A tryptophan on a β-strand, surrounded by other hydrophobic side chains, is the most distinctive residue of the site considered here. It belongs to the target, a polyketide cyclase/dehydrase/lipid transport protein from Actinoplanes, and the starting design is a 64-residue minibinder. All structures are computed, so every effect on binding is a prediction rather than a measurement.

Target sequence: MSSGRQGVAAQTTGVSGSYGFTGPAEVVFGVLTDPERAPRWLSGAVRVDSAGTEAVKIRTGERVHDYQVEISTEDLQVDWRGSDQRGVYGFARVEDAPAGGSVVHAEITVPASAGDRSAVKGLLDEAMRGLQAEVSDNFNAG

Starting binder sequence: PEVWVQFGRRRIYISERQLREIRRRLRRFVGEGVEVSEDFIEIFLLLPAVFFNFPRFLRRRRRQ

Modelled complex:
């Protein structure tokens, strides 16, 4: 193949960030993986049906996309990946910071059609801001 | 077609009104006058579901 393969573009956009938290990594990871803290962003859901699987699935158009989620308490890490061939995946890993507190390192790779890099980074930042708020409520209820 | 998020055995449907609100909120990320794509909404719904471990949420039946 020559260098002129401009028609074969990357199908994904990747973004990452590191986010500081007050509190030990294990506490932050507990908030990150606590299902009772997640529902607040879905306020006003009008219908909930029983369905058959333990996977994350989402429909925003004509297709349903499946995601597998893996959680490692030994590594303080959650990973996810799409089950299709779009190459969609991500992770968040928590570790203690040398100066105190902890840091979450997060990375997501999404379809390029989702938006430009800045827009996708904004979504990651917003999710992590939500996590920071939940950790603040849990640790520093103040 | 309906928009929804399923985690575990629960499926949460997003109403048209909620979808309009979501699109309104998301325009700040993509820029004014730019349509918020279905793929962008997908990622917006996905991150809380996977980072907050929504599957564990479905095991709760008033645990206390």

The binder's first strand pairs with the target backbone around K57 and R59, while its second helix lies along the target's I58, Y67, W80 and L123. Each variant introduces replacements into the baseline, the best design so far, and is compared with it.

## Variant 1: R11K/F51L

The pair R11K/F51L is predicted to be neutral. Binder position 11 loses its backbone hydrogen bond to target D49, and the pose shifts. The ring of binder F51 reaches widely among the target's L32, V78, W80, A92 and M128, whereas leucine retains only W80 and M128. That reach appears dispensable in this context.

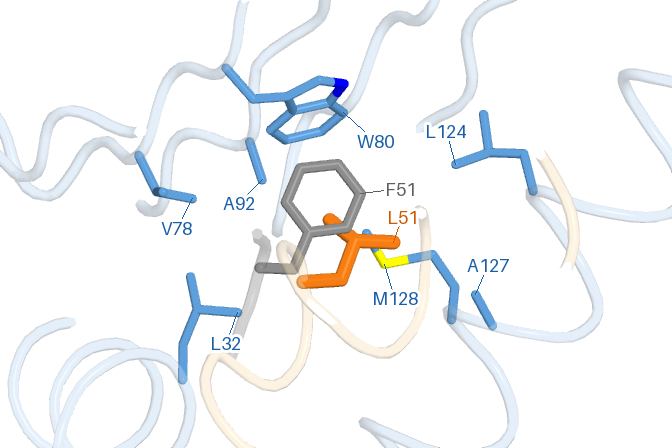
F51L near target L32, W80 and M128, with the old side chain gray, the new one orange and target residues blue. The close-ups each come from a single predicted structure, whose polar contacts are dashed; a bond that most other predictions lack is treated as absent in the text.

## Variant 2: V3A

For V3A, the calculation shows no appreciable change. Alanine in this binder loop rests against target T60 just as valine does, suggesting that a small side chain suffices.

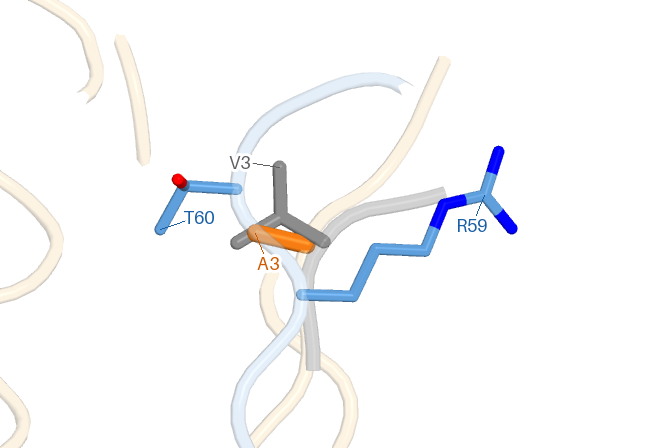
V3A beside target R59 and T60.

## Variant 3: R10F/L47Y

With R10F/L47Y, the predicted effect is negative. The pose shifts, and binder position 10 moves from target V48 to P39. On the second helix, tyrosine at 47 keeps the target's I108 and A127 but trades L123 for W80. Its hydroxyl may suit this nonpolar setting poorly, although either replacement could be responsible.

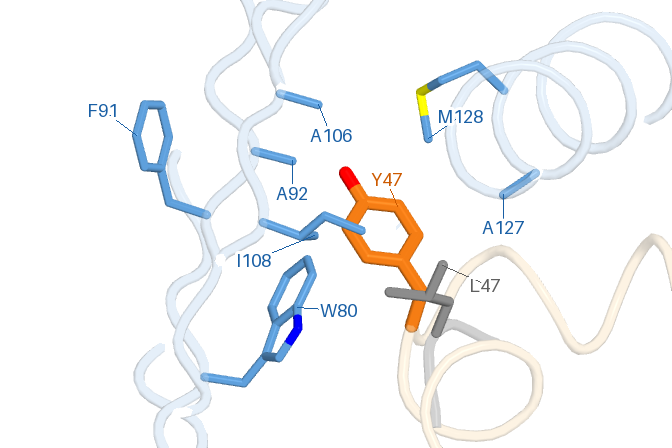
L47Y among target W80, I108 and A127.

## Variant 4: F40L

F40L is neither favored nor disfavored by the calculation. Binder F40 covers target A114, A119 and L123, while the smaller leucine reaches only A114. A hydrophobic residue with less surface seems adequate here.

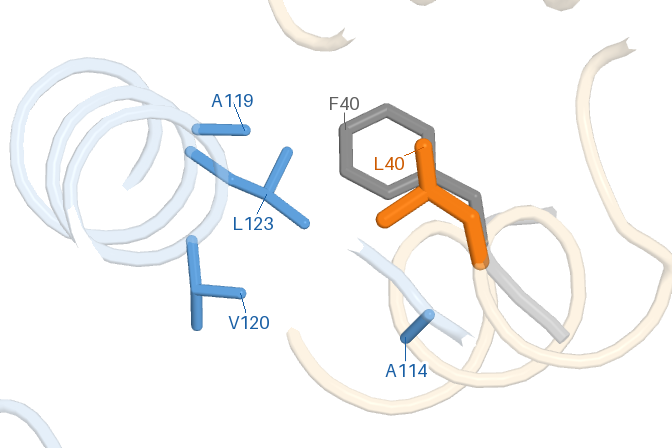
F40L near target A114, A119 and L123.

## Variant 5: W4Y/S37F

W4Y/S37F is predicted to be strongly deleterious. Tyrosine on the binder's first strand preserves the contacts with target K57 and R59 but no longer reaches V64. Binder S37, just before the second helix, hydrogen-bonds to the backbone of target A114; phenylalanine cannot do so with its side chain and only grazes target S113. The pose shifts, and the two losses cannot be weighed separately.

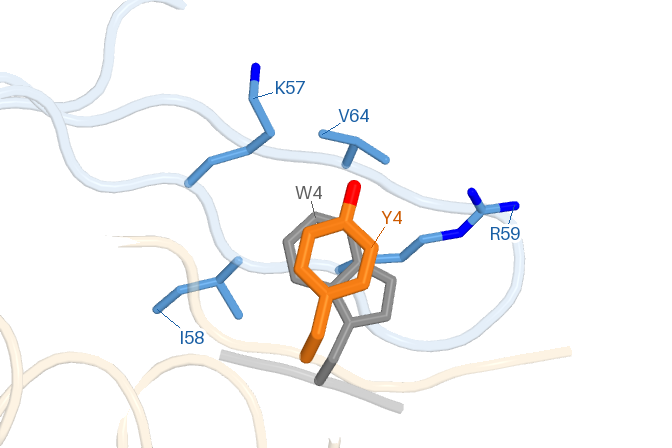
W4Y beside target K57, R59 and V64.

## Variant 6: F44K

The calculation strongly disfavors F44K. Binder F44 lies against target L123, whereas the lysine variant yields no reliable binding arrangement. A charge is probably costly on this hydrophobic face of the helix.

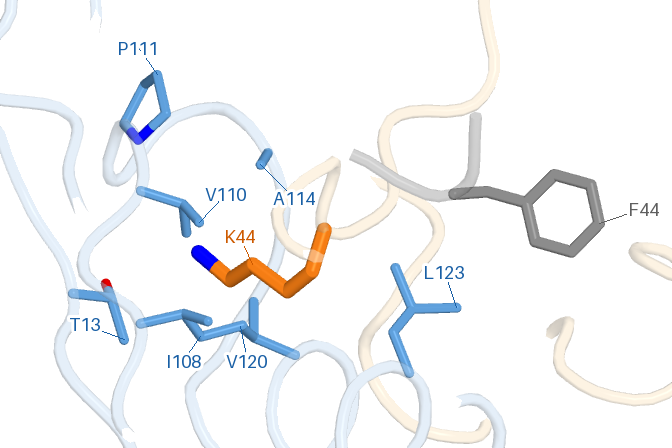
F44K overlaid on the baseline pose, near target V110, V120 and L123.

## Variant 7: F7R/I43F

The predicted effect of F7R/I43F is positive, and both replacements enter the baseline. On the binder's first strand, F7 only brushes target A55 and V56, while the long arginine lies along A45, V46, E54 and V56, bringing a positive charge near a glutamate. On the second helix, phenylalanine at 43 keeps target V110 and L123 and adds I108 and V120, plausibly filling that hydrophobic patch more completely. The pose also shifts, and neither replacement can take the credit alone.

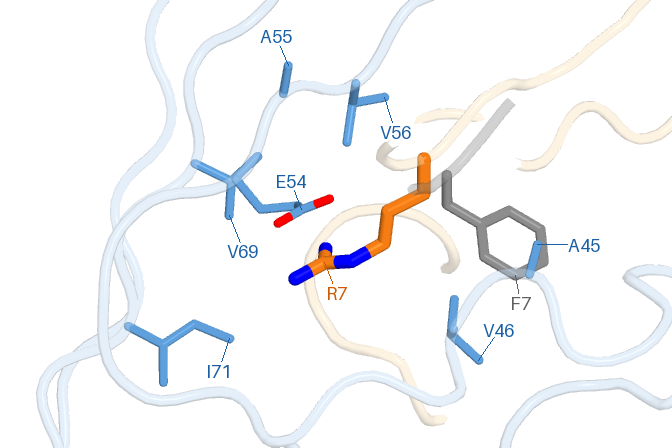
F7R near target A45, V46, E54 and V56.

## Variant 8: R25F

R25F is predicted to be neutral. Arginine at this position in the binder's first helix has no persistent partner, and phenylalanine comes to rest on target E126. A nonpolar ring may gain little from meeting an acidic residue.

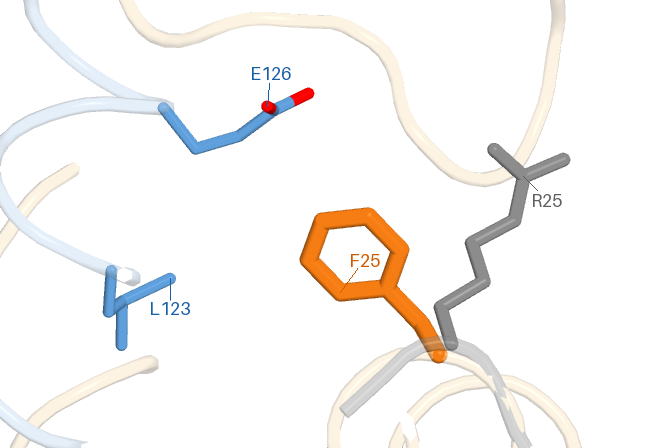
R25F near target L123 and E126.

## Variant 9: W4E/V50I

W4E/V50I has a large negative predicted effect. In the baseline, binder W4 covers target K57, R59 and V64, and binder V50 meets target V69 and W80. The variant cannot be placed with confidence. Glutamate removes a broad aromatic surface and isoleucine adds bulk, but this comparison alone cannot tell which matters.

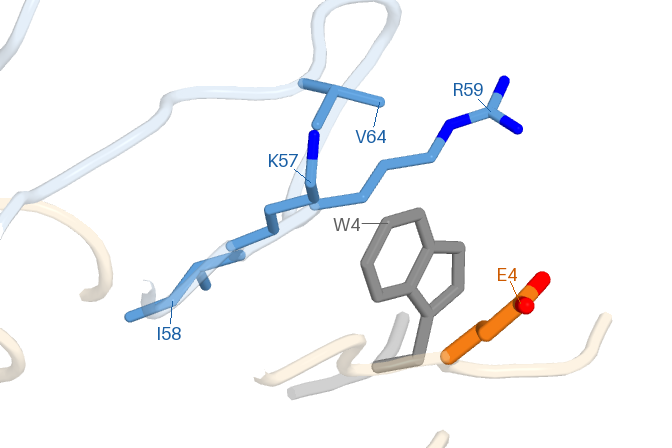
W4E overlaid on the baseline pose, beside target K57, R59 and V64.

## Variant 10: L45K

L45K is strongly disfavored by the calculation. Binder L45 sits against the target's W41 and I58, and with lysine no dependable complex emerges. As at position 44, the likely cost is a charged group among nonpolar neighbors.

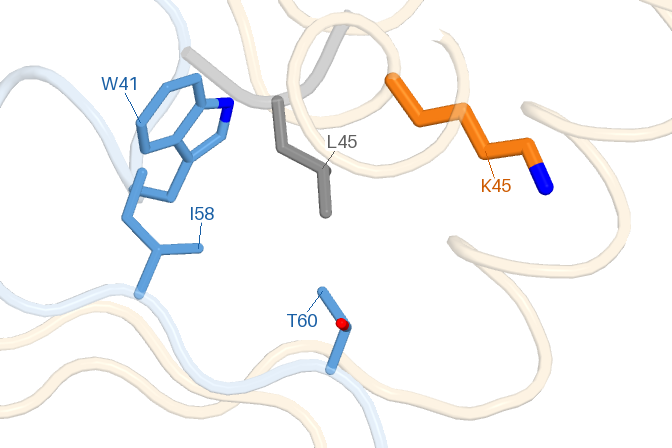
L45K near target W41, I58 and T60.

## Variant 11: Q6E/F52G

The predicted effect of Q6E/F52G is negligible. Glutamate at binder position 6 keeps both the backbone pairing and the packing with target K57. In the loop after the second helix, glycine gives up the contacts of binder F52 with target T33, A38 and V46, and only skims L32 and P35. The ring seems dispensable, unless a charge attraction at position 6 offsets its loss.

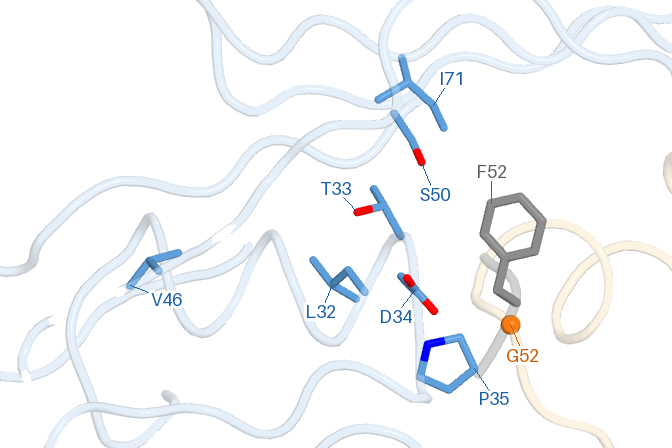
F52G near target L32, T33, P35 and V46.

## Variant 12: V5Q

For V5Q, the prediction is strongly deleterious. Binder V5 packs against target I58 from the paired strand, and the glutamine variant has no trustworthy pose. Valine is hydrophobic and β-branched, which suits both that neighbor and a strand conformation; glutamine is neither.

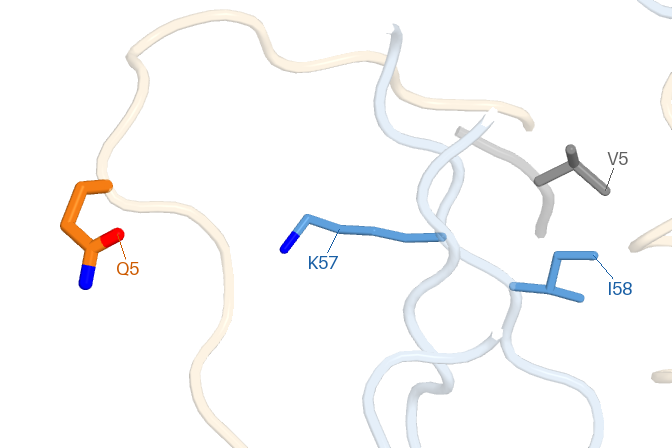
V5Q overlaid on the baseline pose, beside target K57 and I58.

## Variant 13: V50L

V50L is disfavored by a wide margin in the calculation. Leucine still meets target V69 and W80, so its own contacts do not explain the result. Elsewhere, binder L46 loses target W80 and binder G8 loses its hydrogen bond to target E54, though binder L47 gains packing. Leucine branches farther from the backbone than valine, and that shape may fit poorly.

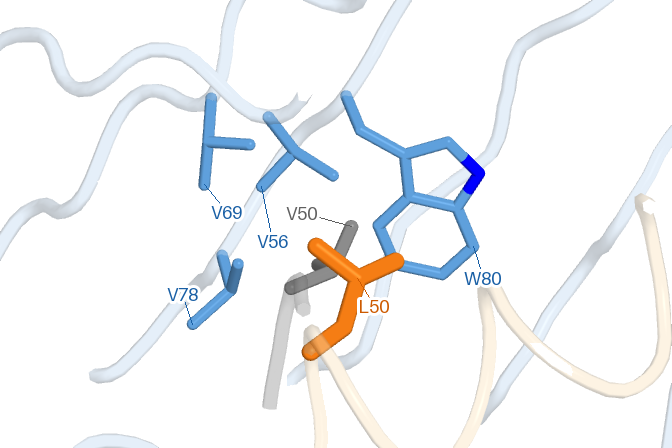
V50L among target V56, V69, V78 and W80.

## Variant 14: R28T

With R28T, no meaningful effect is predicted. Binder R28, on the first helix, forms a salt bridge with target E126 in the starting design but only grazes it in the current baseline. Threonine finds no lasting partner, and there is apparently little left to lose.

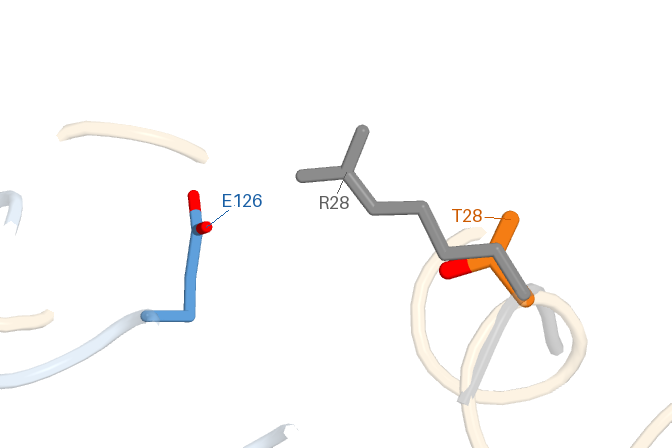
R28T near target E126.

## Variant 15: Q6I/R56K

The predicted effect of Q6I/R56K is strongly negative. Isoleucine at binder position 6 retains the backbone bond to target K57 but loses the side-chain packing. Binder R56, in a loop, forms salt bridges with target E134 and D137, which lysine does not sustain despite having the same charge. Arginine's broader guanidinium group may bridge these acids better, but the loss at position 6 could matter as well.

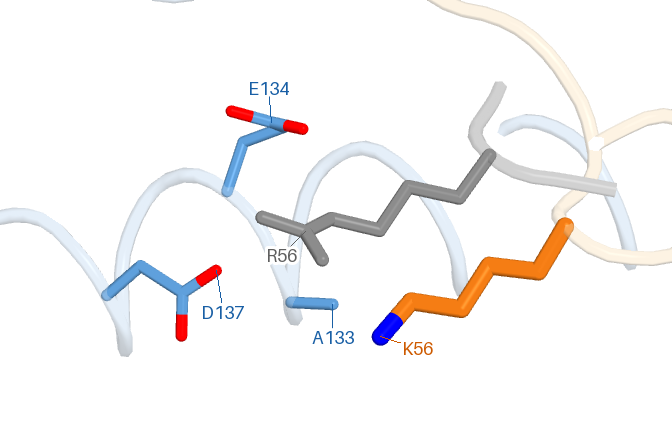
R56K near target E134 and D137.

## Variant 16: V5I/P48R

V5I/P48R is predicted to be neutral. Isoleucine at binder position 5 keeps the contact with target I58, consistent with the preference for a hydrophobic, β-branched residue inferred from V5Q. Arginine at binder position 48 exchanges proline's contact with target L42 for P39 and W41, which binder F54 now leaves, perhaps making the trade an even one.

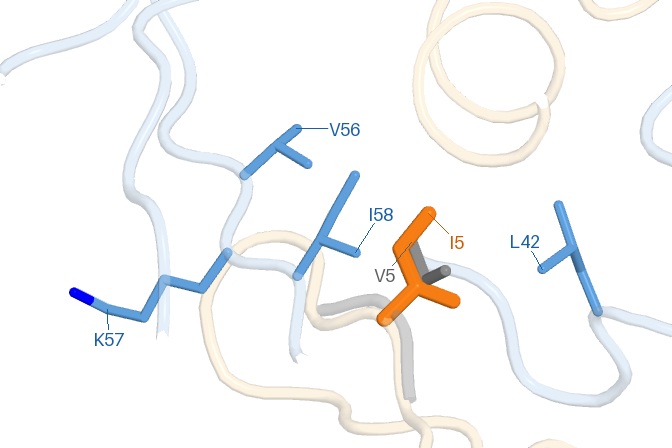
V5I beside target V56, K57 and I58.

## Variant 17: E38A/F44W

The calculation disfavors E38A/F44W. Alanine at the start of the binder's second helix keeps the backbone hydrogen bond and packing with target T60, and tryptophan at 44 still meets target L123. These contacts leave the decline unexplained. Binder G8 and S37 lose hydrogen bonds to target E54 and S113, respectively, possibly through a readjustment around the larger ring, though neither replacement is tested alone.

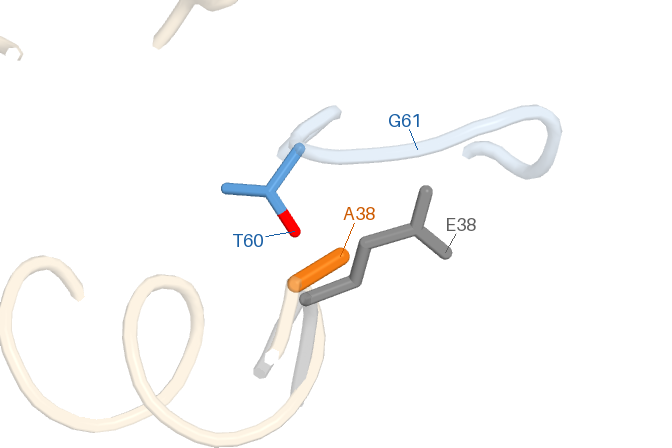
E38A beside target T60 and G61.

## Variant 18: V50I

On its own, V50I is predicted to be beneficial, and it joins the baseline. Isoleucine keeps target W80 but loses V69. The gains lie elsewhere: binder L47 reaches target L124, and binder R10 and Y13 meet target L42 and V46, while binder R7 gives up some packing.

Given the result for V50L, retaining valine's β-branch while adding one carbon may seat the helix better. This variant also points to W4E as the likely liability in W4E/V50I.

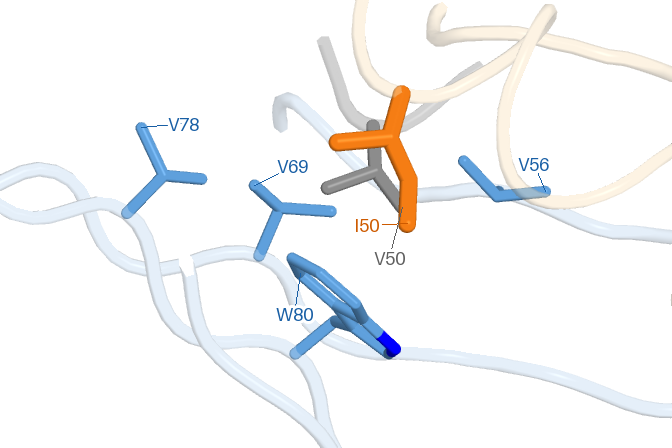
V50I among target V56, V69, V78 and W80.

## Variant 19: P1Q/W4Y

P1Q/W4Y has a negative predicted effect. Glutamine at the binder's N-terminus packs against target R59, which proline scarcely reaches. Tyrosine at 4 again keeps target K57 and R59 but loses V64, and binder L47 loses target W80. Every variant lacking binder W4 fares worse, suggesting that the larger indole matters, although each carries a second replacement.

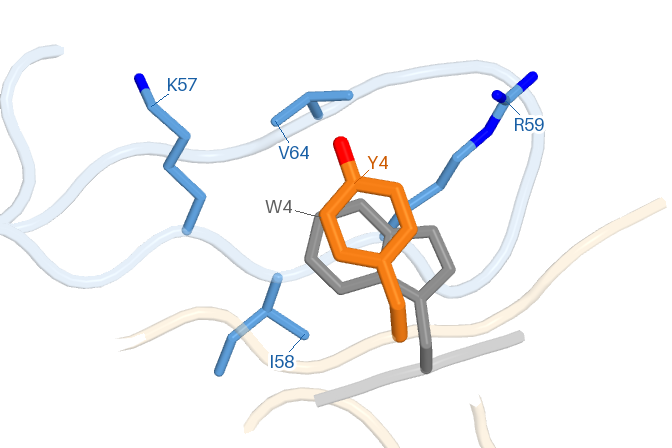
W4Y beside target K57, I58, R59 and V64.

## The resulting design

The best design overall is variant 18, which carries F7R/I43F/V50I. It is strongly favored over the starting design by the calculation, and its interface is modeled with confidence. In this complex, binder R7 forms a salt bridge with target E54.

Final binder sequence: PEVWVQRGRRRIYISERQLREIRRRLRRFVGEGVEVSEDFIEFFLLLPAIFFNFPRFLRRRRRQ

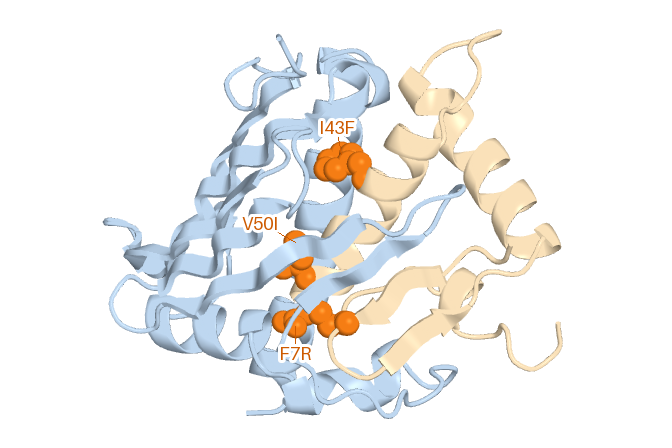
The whole final complex, with the target pale blue, the binder pale orange and side chains that differ from the start shown as orange spheres.

## What the target wants from a binder

The predictions favor a strand paired with the target's A55 to R59 segment, together with a helix presenting a hydrophobic face. On the binder strand, they favor tryptophan at 4, spanning target K57, R59 and V64, and valine or isoleucine at 5, against target I58. On the binder helix, they favor phenylalanine at 44 against target L123, leucine at 45 against target I58, and isoleucine at 50 against target W80. Binder R7 and F43 are favored as a pair, the former near target E54 and the latter among target I108, V110, V120 and L123.

Binder Q6, S37, L47 and R56 are reasonable to retain, though the evidence comes only from paired replacements, and position 6 also accepts glutamate. Binder positions 3, 25, 28 and 40 tolerate the replacements tried, as do 11, 48, 51 and 52 within their pairs. The clearest changes to avoid, according to the predictions, are lysine at 44 or 45, glutamine at 5, leucine at 50 and, by inference, glutamate at 4.